Q: What chemical problem does this site on a mycobacterial S-adenosyl-L-methionine-dependent methyltransferase pose?

A: Its largely helical surface mixes greasy side chains with arginines, so a binder must cover nonpolar patches while accommodating positive charge. All structures and outcomes here are computed, not measured, and may be mistaken.

Q: The target sequence is: MSGRRLDQTASLTAQFNAWQRAAESMQRDGLLNDPQSGWFVTHPLLRAALASPTVARWGLRLVDRWCAGLHALIVLRRRVSDDEVRSAARSGIGQVVMLGAGFDTSSQQLGSLPVTVFEVDAPTTQQAKQHLIAEHRGDESRLAWVPCDFERDDLTSRLLGAGFDTAAPSLVVWLGVTYYLTEAALESTLAQLTKLCAPGSRLVLDYGDPDIVGPDSRRREVRRGSRSVSRRGEPYRTGMTARQADELLARQGFQTTEQLRIPELLRRYDPTGARALAPGDWTTVVTARRG

The starting minibinder, which has no reliable predicted placement, is: MTEKEREAFRQFDEAAERFRREEAAVAGASAEERAEIGKRRFRYLFSILKDLYPGSEEIEALSRKMEELMSTPEFREDMEKNR

The two are predicted to dock like this:
């Protein structure tokens, strides 16, 4: 491995998402407890925005003005992921797959849960992440690195090479990714997950409404979020209705357990309104089971 | 990372530690005093960013936007709410 100090090559999108989780974790009524996400914030602007809870809070308010609804999405989909990891572990699932892990910190927050986390992502992102985890003395003992390009590589072969056991049930977490994939890549990946996931396995993913796709997107918050997250940001490529998502998952052997929109998740996780995030209403988080 | 970026990061970490050490005194101050302290902290952090990226239109635009937000009643309300 290069072994050199990480620099500007790490994904700005992944850093921005990690910054939001860290900033939320600094708030008194914050909906996350994920200070480890701050390990991955290496962009100077974002790092300055973590100097204190007040600075972080006002940074988040600036995000809300420029990327309305994005912060709520980042926070609430992570809450669902955290709940699903704990629920899966309690049911005896010992394998968690993070598809498009980015700078996710689930592997650093397992506590005594008897789980191995298989992180699937591009090699460059993983090299940056490995360096930063080591620098902050994080725990890699329950983390398996799975370098993979979703559109070019065989996900099955890469997971098997990392020690994934297809005979045992698993939880697959696929958040923040699907709407950047072509429909063909989305379907191909689901077909592979059907082969990888033993009966009793679980899946968590998010997806966006059909109208987030294309240059004529009618939702202002979607357009602002897309440009603000990345100056040359990848376009959203796939959106679905709830019925389309159910049908797609059913064809691939997954029975939907829940589909909840971000405002519904906000009511679940902040029922008193103490944090009062500003949700958008264009994304759905799906939980499903392999029958 | 460049040497200038490493120096800026040291300055950010030092500022964060100093802000932490000051927390008890800041919490005991009036809401108006806390708002003024907050403004000074933001301006200090932006001064580091402006030195790191001289002439950056993005940094100048963010700085102006934050000054605008810090002038709002919401900023003062936040200082009171988070005593």
């Amino acid at each position: 491995m290069s072994g050199r100090r990480l620099d500007q090559t790490a994904s700005l999108t992944a850093q921005f998402n990690a910054w939001q989780r860290a900033a939320e974790s600094m708030q008194r009524d914050g909906l996350l407890n994920d200070p480890q996400s701050g390990w991955f914030v290496t962009h100077p602007l974002l790092r300055a925005a973590l100097a204190s809870p007040t600075v972080a809070r006002w940074g988040l308010r600036l995000v809300d003005r420029w990327c309305a609804g994005l912060h709520a999405l980042i926070v609430l989909r992570r809450r669902v992921s955290d709940d699903e990891v704990r629920s899966a572990a309690r049911s005896g699932i010992g394998q968690v797959v993070m598809l498009g892990a980015g700078f996710d910190t689930s592997s650093q927050q397992l506590g005594s849960l008897p789980v191995t986390v298989f992180e699937v992502d591009a090699p460059t992102t993983q090299q940056a992440k490995q360096h930063l985890i080591a620098e902050h003395r994080g725990d890699e003992s329950r983390l398996a690195w799975v370098p993979c390009d979703f559109e070019r590589d065989d996900l099955t072969s890469r997971l098997l090479g990392a020690g994934f056991d297809t005979a045992a049930p698993s939880l697959v977490v696929w958040l923040g990714v699907t709407y950047y994939l072509t429909e063909a890549a989305l379907e191909s990946t689901l077909a592979q997950l059907t082969k990888l996931c033993a009966p009793g396995s679980r899946l968590v993913l998010d997806y966006g409404d059909p109208d987030i796709v294309g240059p004529d997107s009618r939702r202002r918050e979607v357009r602002r979020g897309s440009r603000s997250v990345s100056r040359r940001g990848e376009p959203y490529r796939t959106g679905m209705t709830a019925r389309q998502a159910d049908e797609l998952l059913a064809r691939q052997g997954f029975q939907t357990t829940e589909q909840l929109r971000i405002p519904e998740l906000l009511r679940r996780y902040d029922p008193t309104g103490a944090r009062a995030l500003a949700p958008g209403d264009w994304t759905t988080v799906v939980t499903a089971r392999r029958g | 990372m460049t040497e200038k970026e490493r120096e800026a990061f040291r300055q950010f970490d030092e500022a964060a530690e100093r802000f932490r050490r000051e927390e008890a005194a800041v919490a005991g101050a009036s809401a108006e005093e806390r708002a003024e302290i907050g403004k000074r902290r933001f301006r200090y952090l932006f001064s580091i960013l402006k030195d790191l990226y001289p002439g950056s239109e993005e940094i100048e635009a963010l700085s102006r936007k934050m000054e605008e937000l810090m002038s709002t009643p919401e900023f003062r309300e936040d200082m009171e709410k988070n005593r």

What comes of D to V at position 13 with K to E at position 65?

A: The pair is computed to be strongly favorable and becomes the baseline. The binder now settles into place, its V13 against target A48 and its E65 forming salt bridges with target R65 and R224. Shedding a lysine near arginines plausibly helps, though neither swap is tested alone.

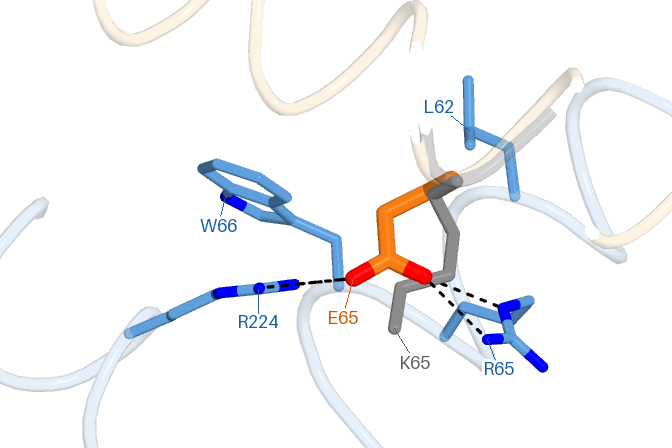
K to E at position 65 near target R65 and R224, with the old binder overlaid on the new pose (old side chain gray, new orange, target residues blue). The close-ups each come from a single predicted structure, whose polar contacts are dashed; the discussion ignores those that don't recur across predictions.

Q: And E to A at position 33?

A: This is computed to be favorable and is kept. Neither side chain, in the binder's second helix, makes steady target contact. Binder E65 nestles closer to target R224, but the contacts offer no clear cause.

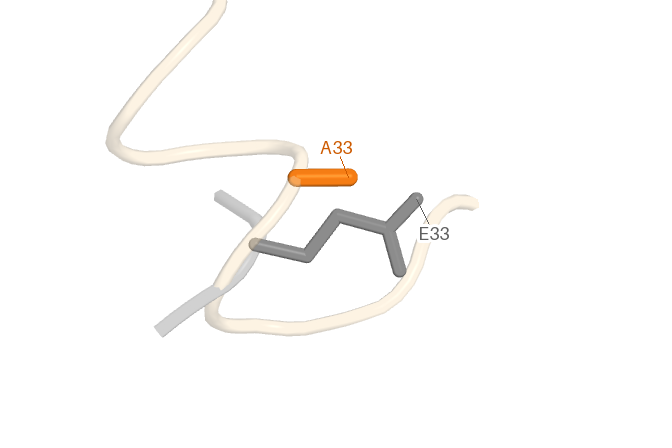
E to A at position 33, with no target residue close enough to show.

Q: What about A to F at position 16, F to L at 75 and D to A at 78?

A: The mutant is computed to be strongly unfavorable and is dropped. No dependable placement remains. In the baseline, binder F75 and D78 lie against target W58, and D78 pairs with target R57. Weakening that grip could be responsible, as could crowding target A48 and A51 with the larger residue 16.

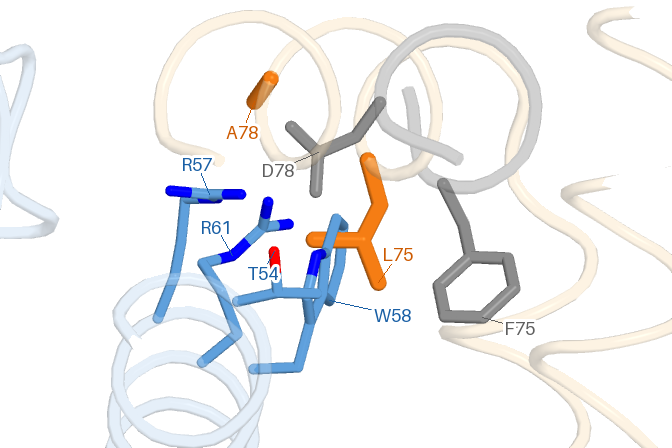
D to A at position 78 and F to L at 75, overlaid on the earlier pose near target R57 and W58.

Q: How about F to N at position 9 with R to H at 41?

A: Together they are computed to be favorable, giving a new baseline. Binder N9 keeps target P44 but gives up H43 and L45. Binder H41, unlike the arginine, meets target A48 and V55 and hydrogen-bonds to A48's backbone, while binder F19 gains target A51 and S52. These additions may outweigh the lost ring.

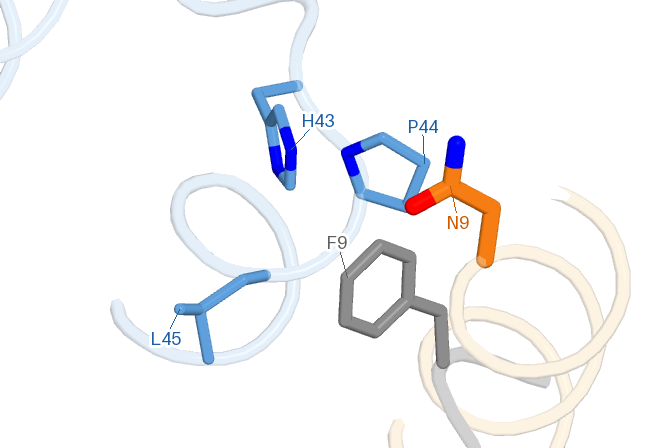
F to N at position 9 beside target H43, P44 and L45.

Q: What does E to S at position 65 do?

A: It is computed to be roughly neutral, so glutamate stays. Serine only grazes target L62 and R65, and the salt bridges from this position vanish. They seem dispensable here, suggesting that removing the original lysine may have mattered more than adding an acid.

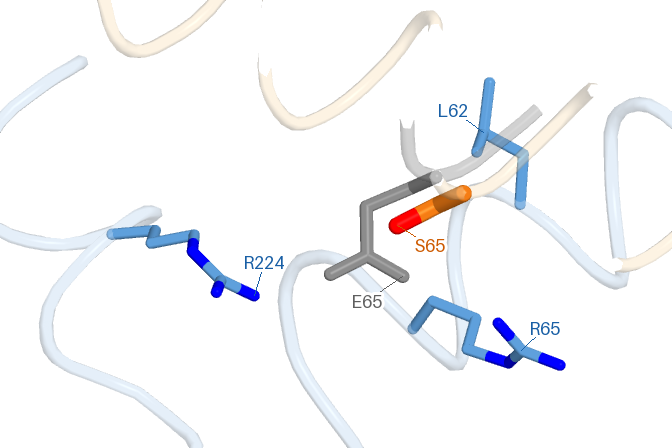
E to S at position 65 near target L62, R65 and R224.

Q: And F to Y at position 12, F to R at 19 and L to Q at 69?

A: That combination is computed to be strongly unfavorable and is discarded. The binder loses any trustworthy placement. Its F12 had covered target H43, P44 and L45; its F19, target A51, S52 and V55; its L69, target R61, L62 and R65. Each swap adds polarity to a packing contact, so blame cannot be assigned.

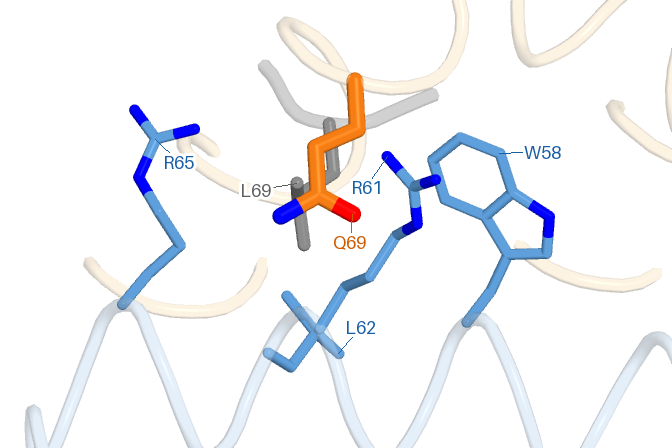
L to Q at position 69 among target W58, R61, L62 and R65.

Q: What of E to H at position 58 with N to M at 82?

A: These are computed to be unfavorable and are not kept. Binder E58 rests on target W66, hydrogen-bonds to S228 and forms a salt bridge with R231. Histidine retains only R231, without the charge pairing. Binder M82 reaches target T54, apparently too little compensation.

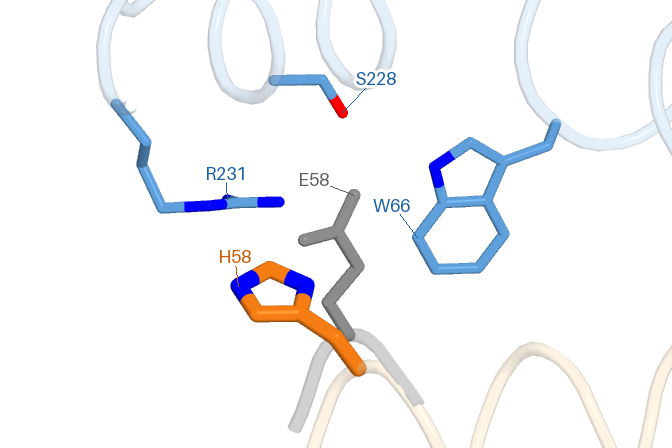
E to H at position 58 near target W66, S228 and R231.

Q: How do M to R at position 66 and E to K at 68 fare?

A: The mutant is computed to be unfavorable, leaving the baseline unchanged. Binder R66 only brushes target L62, which methionine covered, and binder K68 forfeits a salt bridge with target R65. Added positive charge probably suits this arginine-rich surface poorly.

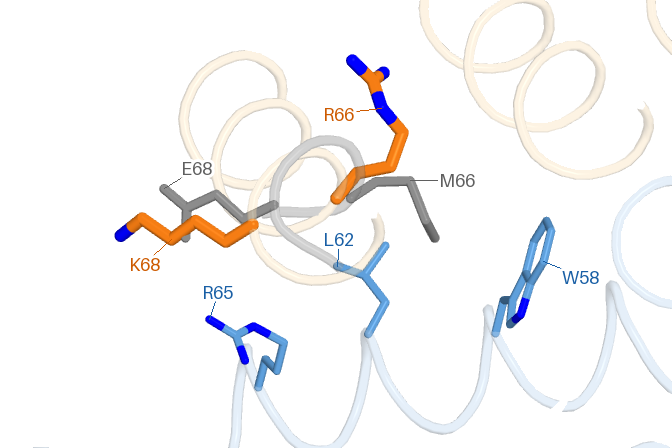
M to R at position 66 and E to K at 68 near target W58, L62 and R65.

Q: What about G to V at position 38, E to T at 74 and N to Y at 82?

A: The trio is computed to be favorable and carries forward. Binder Y82, in the terminal loop, lies against target R28 and R57, where asparagine made only glancing contacts. Binder V38 skims target T54, and T74 skims target W58 and R61. Aromatic rings pack well against arginines, making tyrosine a plausible but unproven contributor.

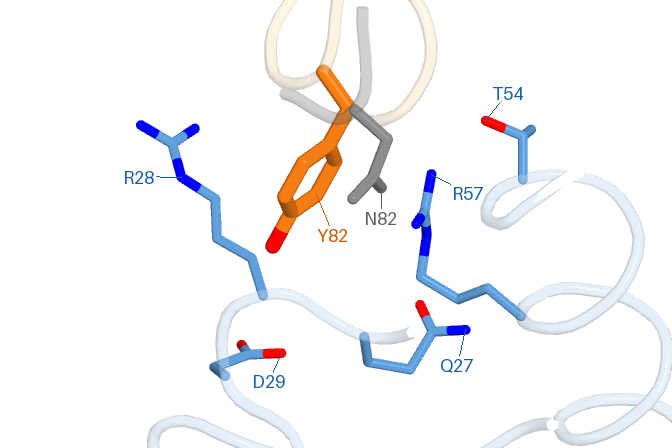
N to Y at position 82 near target R28, T54 and R57.

Q: And D to V at position 78?

A: Alone, this swap is computed to be unfavorable, so aspartate remains. Valine, in the binder's fourth helix, still touches target W58 but loses the hydrogen bond to it and the salt bridge with target R57. Those polar interactions appear to matter.

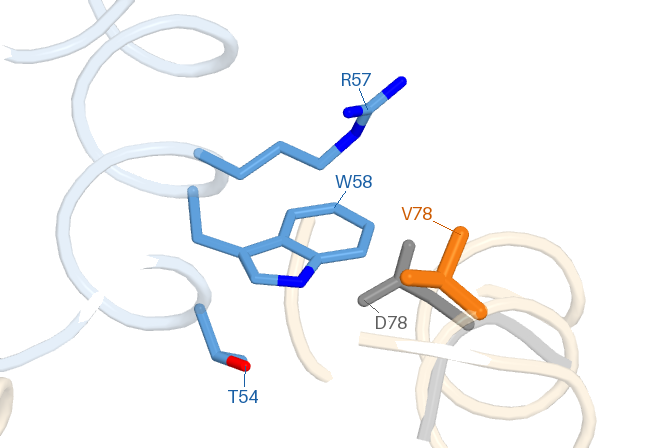
D to V at position 78 beside target T54, R57 and W58.

Q: What follows from F to Y at position 12 with L to G at 49?

A: The effect is computed to be about neutral, and the baseline stands. Tyrosine covers target P44 and L45 as phenylalanine does. Glycine gives up binder L49's contact with target L45, which seems expendable in this pairing.

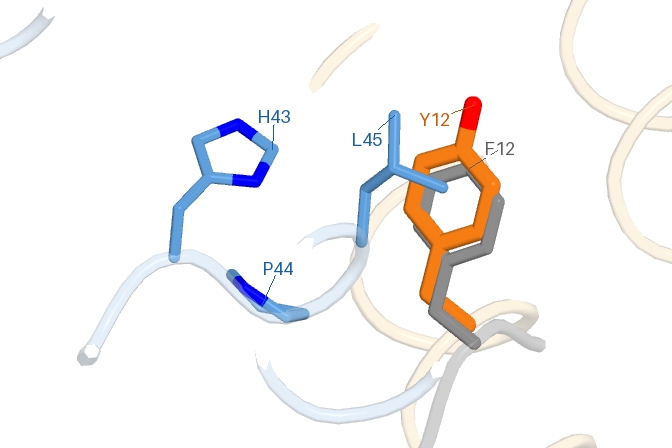
F to Y at position 12 beside target H43, P44 and L45.

Q: How about F to S at position 19, H to Q at 41 and M to A at 79?

A: This set is computed to be strongly unfavorable and is rejected. Binder Q41 preserves histidine's contacts with target A48 and V55. However, binder S19 scarcely reaches target A51 and V55, and binder A79 hardly meets target T54. Shrinking those nonpolar side chains is the likelier cause.

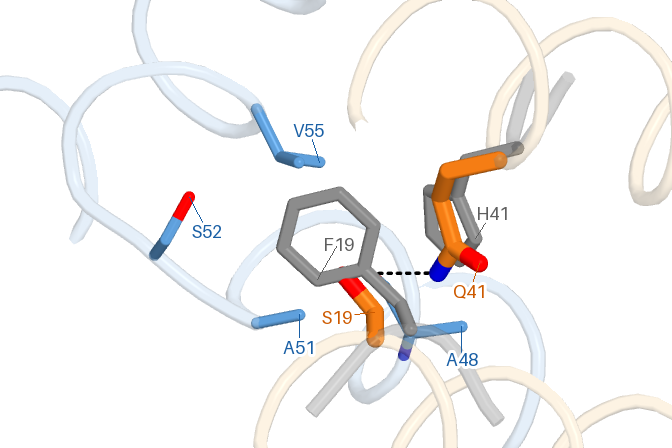
H to Q at position 41 and F to S at 19 near target A48, A51, S52 and V55.

Q: And F to Y at position 12 with R to Y at 20?

A: Here the result is computed to be strongly unfavorable, and neither swap is kept. The binder shifts: neither tyrosine holds the target, and binder A16 and F19 lose their contacts too. Since Y12 was tolerated earlier, suspicion falls on Y20, even though it removes a like charge near target R47. The contacts don't explain why.

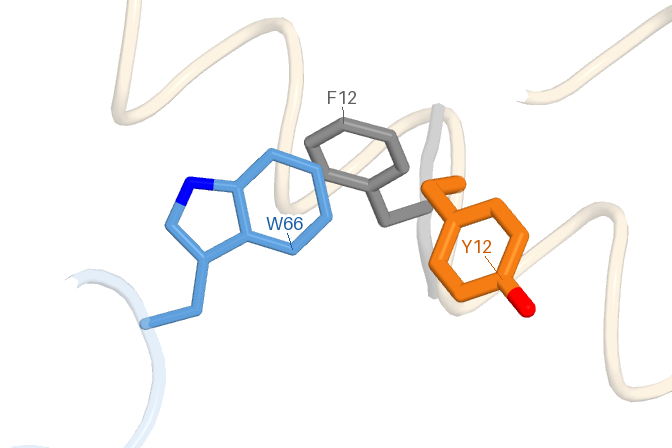
F to Y at position 12, with the old binder overlaid on the new pose and target W66 shown.

Q: What about M to R at position 66 with F to E at 75?

A: The pair is computed to be unfavorable and is set aside. Binder R66 and E75 still touch target L62 and W58, respectively, but put charges against nonpolar surfaces, a likely cost. Binder D78 also loses its hydrogen bond to target W58.

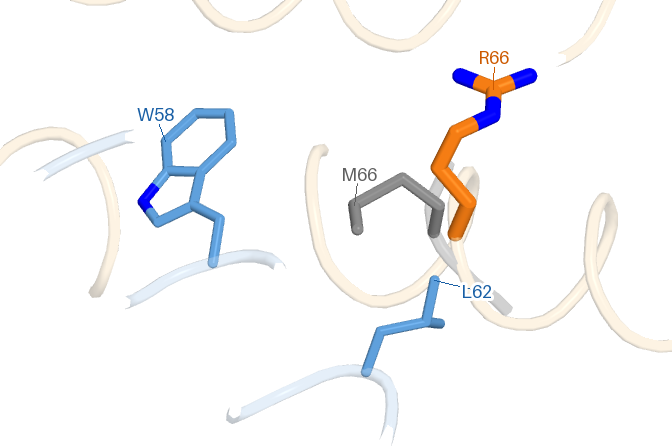
M to R at position 66 near target W58 and L62.

Q: What does F to A at position 42 do?

A: It is computed to be unfavorable, so phenylalanine stays. The ring extends from the binder's second helix onto target V55, W58 and G59. Alanine reaches none of them, presumably leaving a gap.

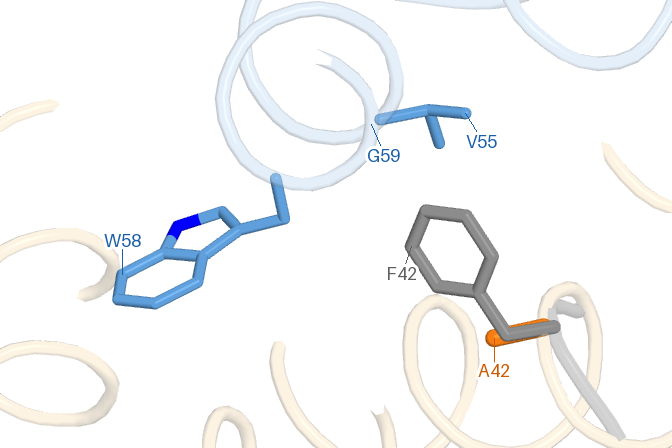
F to A at position 42 beside target V55, W58 and G59.

Q: And L to M at position 62?

A: The swap is computed to make little difference and is not adopted. Methionine keeps target W66 but lets go of target L62, so either nonpolar side chain seems adequate.

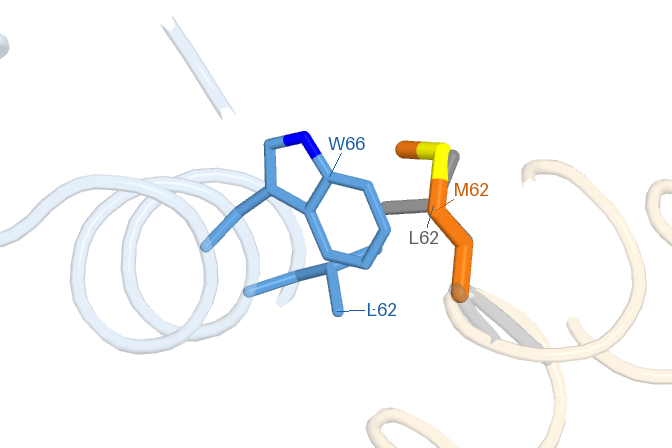
L to M at binder position 62 near target L62 and W66.

Q: Which design comes out best?

A: The baseline that gained V38, T74 and Y82, which also carries N9, V13, A33, H41 and E65. It is computed to be far more favorable than the start, with a confidently modelled interface.

Its sequence is: MTEKEREANRQFVEAAERFRREEAAVAGASAEARAEIVKRHFRYLFSILKDLYPGSEEIEALSREMEELMSTPTFREDMEKYR

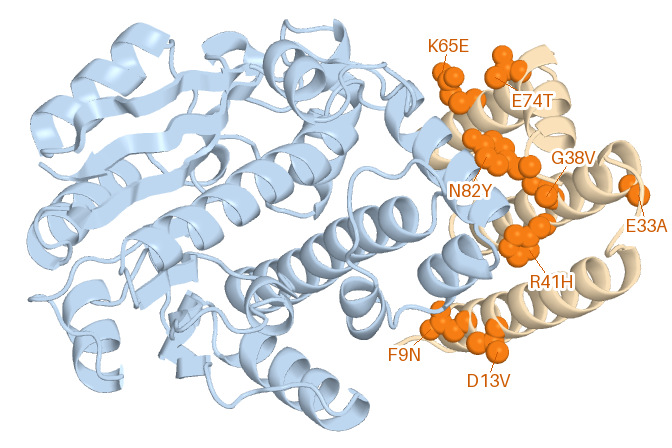
The final complex, target pale blue and binder pale orange, with side chains that differ from the start as orange spheres.

Q: What does this target want from a binder?

A: The predictions favor a nonpolar core bordered by acids. Binder F42 over target V55, W58 and G59, and binder D78 against target R57 and W58, have the clearest support, from single swaps.

Combined swaps also suggest keeping bulky nonpolar residues at binder positions 19, 66, 69, 75 and 79, glutamates at 58 and 68 facing target R231 and R65, and tyrosine at 82. Binder position 12 can take either phenylalanine or tyrosine, 62 leucine or methionine, and 65 glutamate or serine.

The predictions argue against shrinking or charging the core, placing positive residues opposite target R65, and assuming that removing a like charge, as at binder R20, must help.